# Design review: a minibinder for a bacterial bifunctional nuclease family protein

The target was a bacterial bifunctional nuclease family protein, possibly a single domain of it.

Target sequence: MIPVEVSGISISPPYQGYVVILKEKEGEQWLPIFIGATEAHTISLLLQGLKYVRPLTYDMFHNLLEASQAKVLRVEVTELKENTFYALVYLQTVDGEKKIDARPSDAIALALKTEAPVFVAPEVFTEAGMRGEIAQAEDLPSPPSEDRLAELNRKLNEAVEREAYEEAARLRDEIKELEQKAKDEPAPGKE

Starting binder: QSEKEKLLQAIYRLLKKIRKVDDAEEFQKLYIELRRALKQIEEYFDDDEVETIYNLIQSVIIKQ

Here is the predicted structure of the unmutated complex.
């Protein structure tokens, strides 16, 4: 089991919802778990330490555990099965240790409320993890049409060096057409 | 054509689909498919190319 932090809630780009980020404590892996708005709001409140006048659901869960002399030991994201993440909440009770099946979003919320450690199985990181720093959008790969443009520009330079000006003019026109088509046409891979 | 080009096309197709989804379960399903495609490209792409593709995927799943 790999120890993680709940790094935060982010918004997926346009109209795609919310994601909770579990970041490896001593490594560069992180796990995105895609969740609904209600679950994201709950986790966001818990991360900010916001308290309401009346107890919310997870405040009541914490109070019920204390009244029952039970303690959350840890939360684990244990497997990815059929594109669904599974989690377990580990409780210490008067009758020993118990495992509670939970959605990752609910298990994470409970872990935040009770200040319990969160873990992710290595297999889950292998199947669904990301690596490295959160990159900015500025590092996008070149589109395929730019590779074609680079080739045509190289040929244009060669034609100019040879003083093949009719060929250079044709290549220049071809480059302009390709640049215009790249702006006007649908994305690559259209069926 | 090359397996590398086929894999790139599959990744771009998945990225196009995932940008249009507004349901968390469907988004997660497509993300997992994309991650499986990513495993296959490590056989054909160098570390810098794989890192570039990882950053592209990250830009789709997390707003900056």
């Amino acid at each position: 089991m790999i120890p993680v932090e709940v790094s935060g809630i982010s918004i997926s780009p346009p109209y795609q919802g919310y994601v909770v980020i579990l970041k490896e404590k001593e490594g560069e892996q992180w796990l995105p778990i895609f969740i609904g708005a209600t679950e994201a709001h709950t986790i966001s409140l818990l991360l900010q330490g916001l308290k309401y006048v009346r107890p919310l659901t997870y405040d009541m869960f914490h109070n019920l555990l204390e009244a029952s002399q039970a303690k959350v030991l840890r939360v684990e994201v244990t497997e990815l099965k059929e594109n669904t993440f599974y989690a377990l909440v580990y409780l210490q009770t008067v009758d020993g240790e118990k495992k509670i099946d939970a959605r990752p979003s609910d298990a994470i919320a409970l872990a935040l409320k009770t200040e319990a450690p969160v873990f992710v199985a290595p297999e889950v990181f292998t199947e669904a993890g990301m690596r490295g720093e959160i990159a900015q959008a500025e590092d996008l790969p070149s589109p395929p049409s730019e590779d074609r443009l680079a080739e045509l520009n190289r040929k244009l330079n060669e034609a100019v060096e040879r003083e093949a000006y009719e060929e250079a003019a044709r290549l220049r026109d071809e480059i302009k057409e390709l640049e215009q088509k790249a702006k006007d046409e649908p994305a690559p891979g259209k069926e | 054509q090359s397996e590398k080009e086929k894999l790139l096309q599959a990744i771009y197709r998945l990225l196009k689909k995932i940008r249009k989804v507004d349901d968390a379960e469907e988004f997660q399903k497509l993300y997992i498919e994309l991650r499986r495609a990513l495993k296959q490209i490590e056989e054909y792409f160098d570390d810098d190319e794989v890192e570039t593709i990882y950053n592209l995927i990250q830009s789709v799943i997390i707003k900056q």

All structures and binding effects described here were computed rather than measured, and they may be mistaken.

## 1. Ala24His

Ala24His, in the binder's second helix, was expected to enhance affinity and was carried forward. Alanine had rested against target Ile35 alone, whereas histidine also reached target Phe34 and Gly36. The larger ring probably covered this patch more fully. Binder Tyr54 also gained a hydrogen bond to the backbone of target Arg131, so the benefit may not have been entirely local.

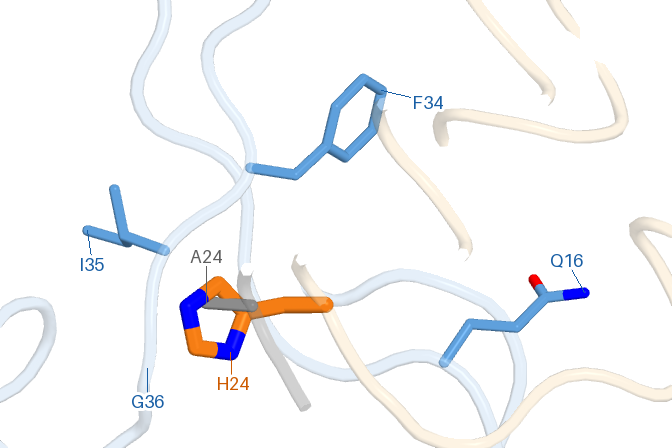
Ala24His near target Gln16, Phe34, Ile35 and Gly36, with the old side chain in gray, the new one in orange and target residues in blue. These views use one predicted model apiece and draw its polar contacts as dashes; the description keeps to bonds found in a majority of the models.

## 2. Val60Thr

Val60Thr, in the third helix, left predicted binding essentially unchanged and was not kept. Valine had only grazed target Pro13, and threonine lay just as loosely beside target Ser12, Pro13 and Pro14. With so little contact, exchanging a methyl group for a hydroxyl apparently mattered little.

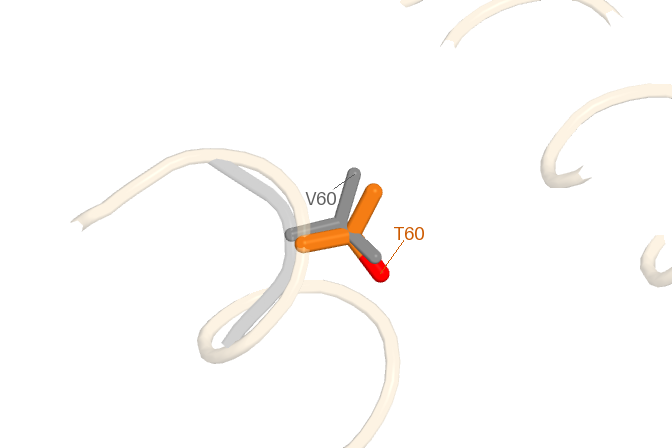
Val60Thr, with no target residue near enough to be drawn.

## 3. Asn55Gly

Asn55Gly, also in the third helix, came out about level with the best design so far in the prediction, and asparagine stayed. Neither residue made lasting contact with the target. The hydrogen bond from binder Tyr54 to the backbone of target Arg131 disappeared without evident cost, suggesting that it contributed little.

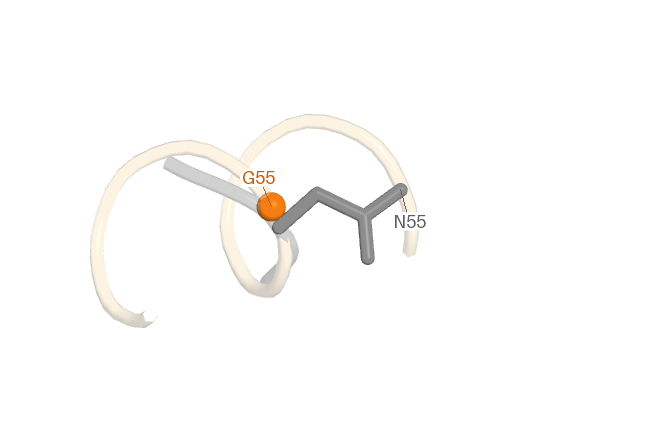
Asn55Gly, with the old binder overlaid on the new pose and no target residue within drawing range.

## 4. Gln28Glu

Gln28Glu, in the second helix, was computed to be strongly unfavorable and was dropped. Glutamine had hydrogen-bonded to the backbone of target Phe34 and Asn83 while lying against target Phe34 and Phe85. The variant could not be placed reliably on the target, so its contacts were unknown.

Glutamate has nearly the same shape as glutamine, but it is negatively charged and lacks the amide's hydrogen-bond donor. A site combining backbone carbonyls with aromatic rings would plausibly suit it poorly on both counts.

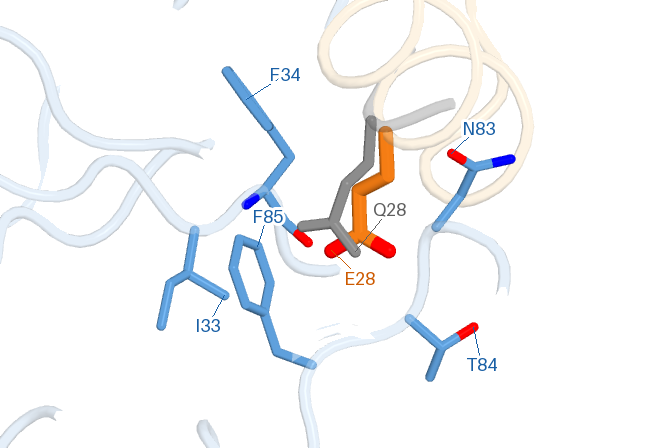
Gln28Glu, with the variant overlaid on the earlier design's pose beside target Ile33, Phe34, Asn83, Thr84 and Phe85.

## 5. Lys39Glu

The charge reversal Lys39Glu, later in the second helix, was computed to be roughly neutral and was not adopted. Lysine had formed a salt bridge with target Glu127 in the starting design, but in the best design so far it merely brushed target Thr126. Glutamate made only glancing contact with both residues. The position was probably too loosely engaged for its charge to matter.

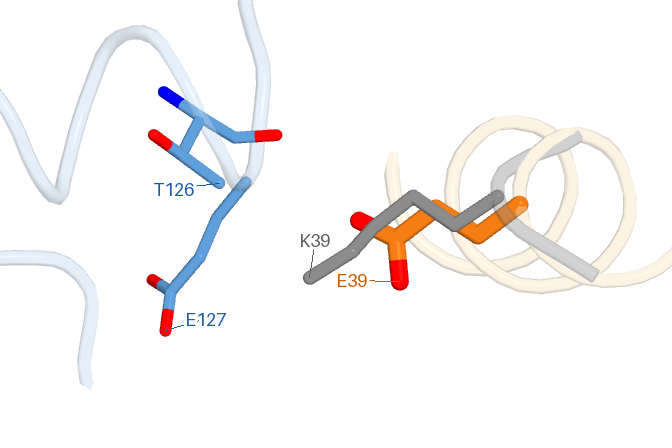
Lys39Glu beside target Thr126 and Glu127.

## 6. Ile62Met

With Ile62Met, in the loop after the third helix, predicted binding was reduced, so isoleucine was retained. It had nestled against target Ile21, Trp30 and Ile134. Methionine preserved the contacts with Ile21 and Trp30 but lost Ile134. Both side chains are hydrophobic, so the branched, less flexible shape of isoleucine may have been the better fit.

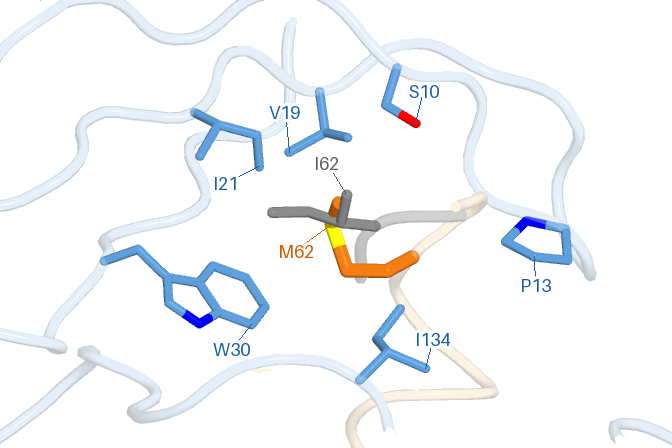
Ile62Met among target Ser10, Pro13, Val19, Ile21, Trp30 and Ile134.

## 7. Ile61Val

Ile61Val, at the end of the third helix, was expected to leave affinity about the same and was set aside. Like isoleucine, valine sat against target Trp30, Pro32 and Phe34, although the hydrogen bond from this position's backbone to target Ser12 was lost. The hydrophobic patch seemed to accept either branched side chain.

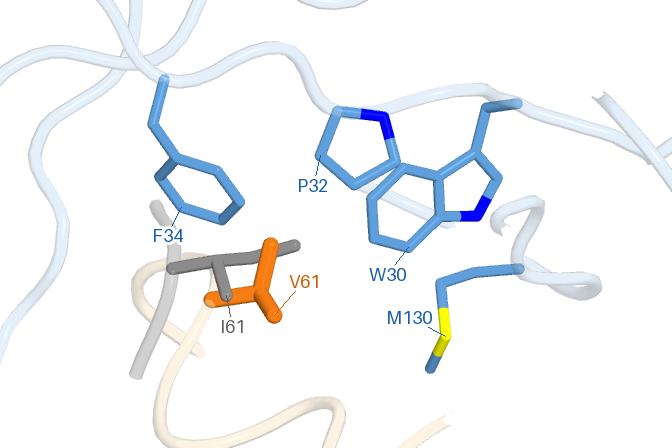
Ile61Val with target Trp30, Pro32, Phe34 and Met130.

## 8. Asp23Ser

Predicted binding was effectively unchanged by Asp23Ser, in the loop before the second helix, and aspartate remained. Both residues only skimmed target Tyr15. Elsewhere, the backbone of binder His24 gained a hydrogen bond to target Tyr15, binder Arg36 formed a salt bridge with target Glu127, and binder Val60 settled against target Pro14. These added contacts did not translate into a predicted gain.

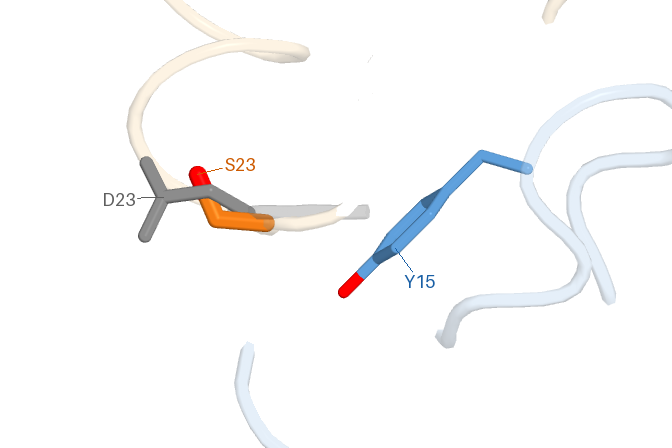
Asp23Ser next to target Tyr15.

## 9. His24Phe

His24Phe came out far behind in the prediction, and histidine stayed in place. Phenylalanine still contacted target Phe34, but it met target Tyr15 in place of Ile35 and Gly36, and the binder shifted. Binder Gln28 lost its packing against target Phe34 and its hydrogen bonds to the backbone of Phe34 and Asn83. A new hydrogen bond from binder Arg35 to target Asn83 and a salt bridge from binder Glu42 to target Arg131 did not compensate.

Both alanine and histidine had been compatible with the Gln28 contacts. The bulkier, nonpolar ring may have fitted poorly at this spot and pulled that anchor out of position.

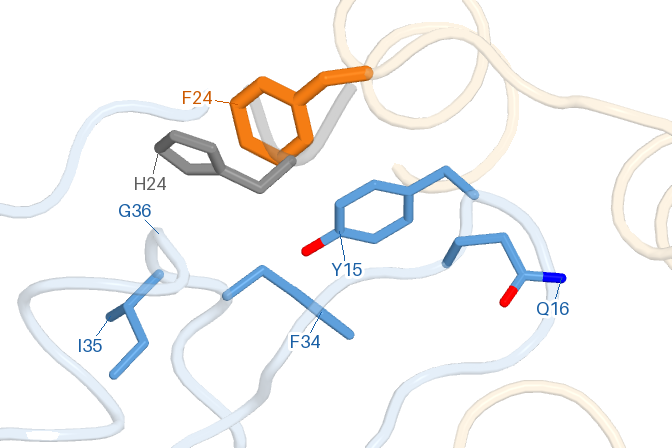
His24Phe near target Tyr15, Gln16, Phe34, Ile35 and Gly36.

## 10. Ile57Val

Ile57Val, in the third helix, was expected to reduce affinity and was discarded. The local contacts did not explain this, since valine packed against target Met130, which isoleucine had touched only lightly.

Elsewhere, binder Arg35 gained contact with target Gly129, as did binder Ile62 with target Val19. Binder Ile61 lost target Pro32, and binder Tyr54 lost its hydrogen bond to the backbone of target Arg131. That bond had seemed dispensable in design 3, so altered packing of the helix was a likelier, though unproven, cause.

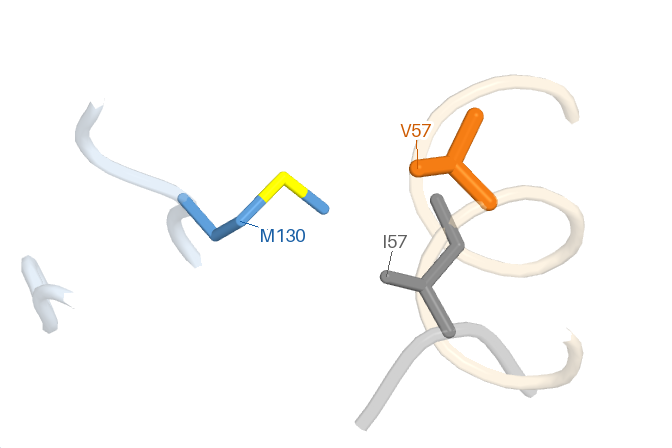
Ile57Val beside target Met130.

## 11. Ile41Ala

Ile41Ala, in the second helix, was computed to be favorable and became part of the best design so far. Neither residue had a persistent contact with the target, and the only contact change was that binder Arg35 stopped packing against target Ala128. The interface therefore offered no explanation, though an effect on the binder's own helix packing was possible.

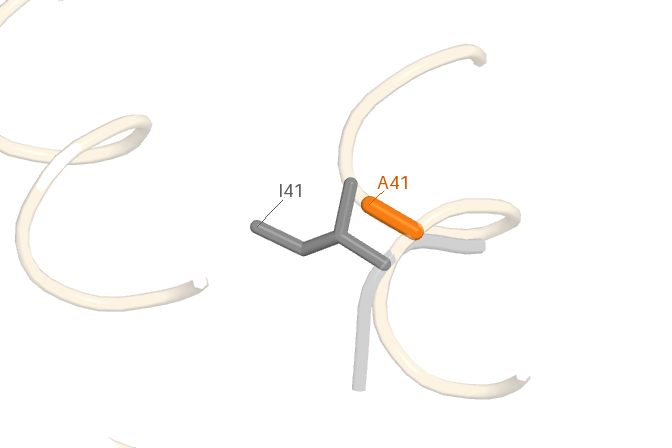
Ile41Ala, with no target residue close enough to appear.

## 12. Arg19Trp

Arg19Trp, in the first helix, came out behind in the prediction and was not kept. Arginine had leaned on target Pro14. Tryptophan held that contact and added target Pro143 and Pro144, while the binder changed position. Aromatic rings often stack well on proline, but here the extra contact may have come at the expense of the overall fit.

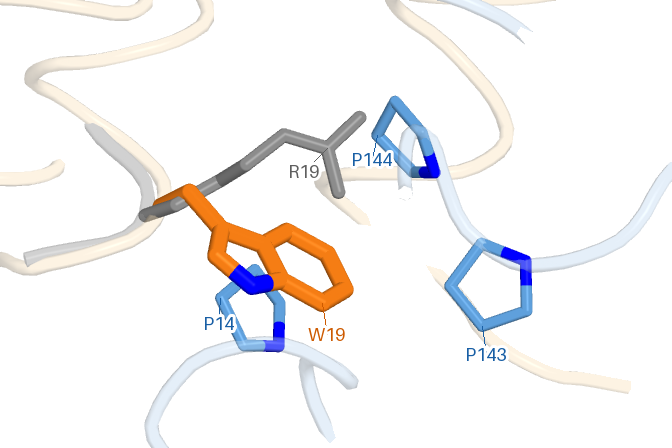
Arg19Trp near target Pro14, Pro143 and Pro144, with the old binder overlaid on the new pose.

## 13. Phe27Lys

Predicted binding was improved by Phe27Lys, in the second helix, and the swap was carried forward. Phenylalanine had lain against target Tyr15 and Phe34. Lysine kept the Phe34 contact and hydrogen-bonded to target Ser12 and the backbone of target Pro13. Its hydrocarbon stem probably preserved some packing while its amino group reached polar partners that a phenyl ring could not satisfy.

Binder Asp22 also gained contact with target Pro14 and hydrogen bonds to the backbone of target Tyr15 and Gln16, which may have contributed. Meanwhile, binder Arg19 left target Pro14, and the backbone of binder Val60 lost a hydrogen bond to target Ser12.

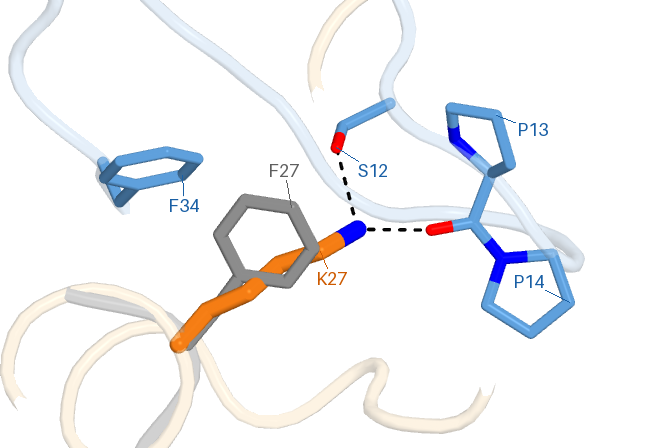
Phe27Lys near target Ser12, Pro13, Pro14 and Phe34, with the old binder overlaid on the new pose.

## 14. Tyr31His

Tyr31His, in the middle of the second helix, was expected to reduce affinity sharply and was rejected. Tyrosine had fitted among target Pro32, Phe34, Ala128 and Met130 and hydrogen-bonded to the backbone of Ala128. No trustworthy bound arrangement emerged for the variant. The shorter, more polar histidine probably could not both fill this hydrophobic site and reach the backbone, although the swap did not separate those roles.

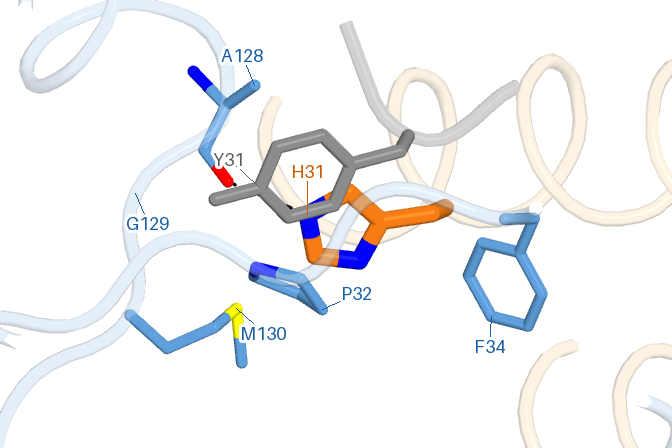
Tyr31His with target Pro32, Phe34, Ala128, Gly129 and Met130.

## 15. Ile32Leu

Ile32Leu, in the second helix, came out about even in the prediction, so isoleucine stayed. Leucine maintained the contacts with target Leu80 and Asn83 and added target Ala128, while binder Lys27 gained packing against target Ser12. This site appeared to tolerate either aliphatic shape.

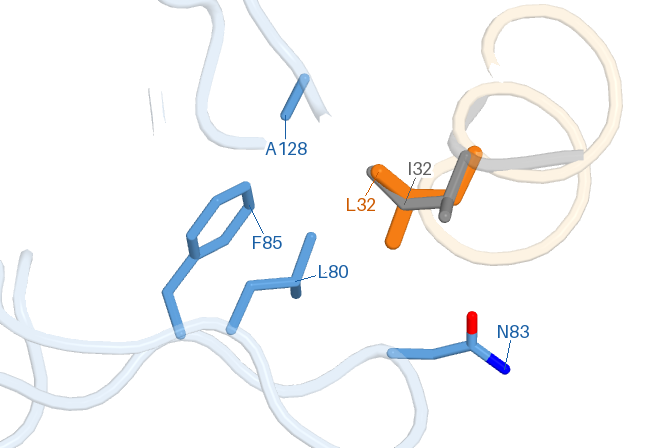
Ile32Leu among target Leu80, Asn83, Phe85 and Ala128.

## The best design and what the target favored

The best design overall was design 13, which combined Ala24His, Ile41Ala and Phe27Lys. It came out far ahead of the starting binder in the prediction, and its interface was modelled with confidence.

Final binder: QSEKEKLLQAIYRLLKKIRKVDDHEEKQKLYIELRRALKQAEEYFDDDEVETIYNLIQSVIIKQ

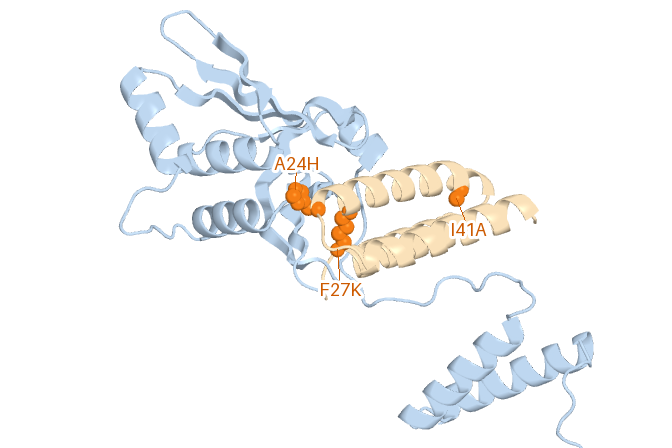
The whole final complex, with the target in pale blue, the binder in pale orange and side chains that differ from the start as orange spheres.

The predictions favored a binder that surrounded target Phe34 and hydrogen-bonded to the target's backbone. Binder Gln28 and Tyr31 appeared to be the main anchors, calling for a neutral amide and a large aromatic ring with a hydroxyl. Histidine was the best residue tried at binder position 24, and lysine at 27 suited the polar groups around target Ser12 and Pro13. Alanine was favored at 41 for reasons the contacts did not reveal.

On the hydrophobic surface around target Trp30 and Met130, the predictions preferred isoleucine at binder positions 57 and 62, while 61 also accepted valine. In the second helix, position 32 took leucine as well as isoleucine. The swaps tried at the peripheral positions 23, 39, 55 and 60 made little difference.

The predictions argued most strongly against binder Glu28, His31 and Phe24, and also against Trp19, Val57 and Met62. Added contacts alone were a poor guide to predicted affinity, particularly when the anchoring hydrogen bonds of Gln28 were lost in exchange.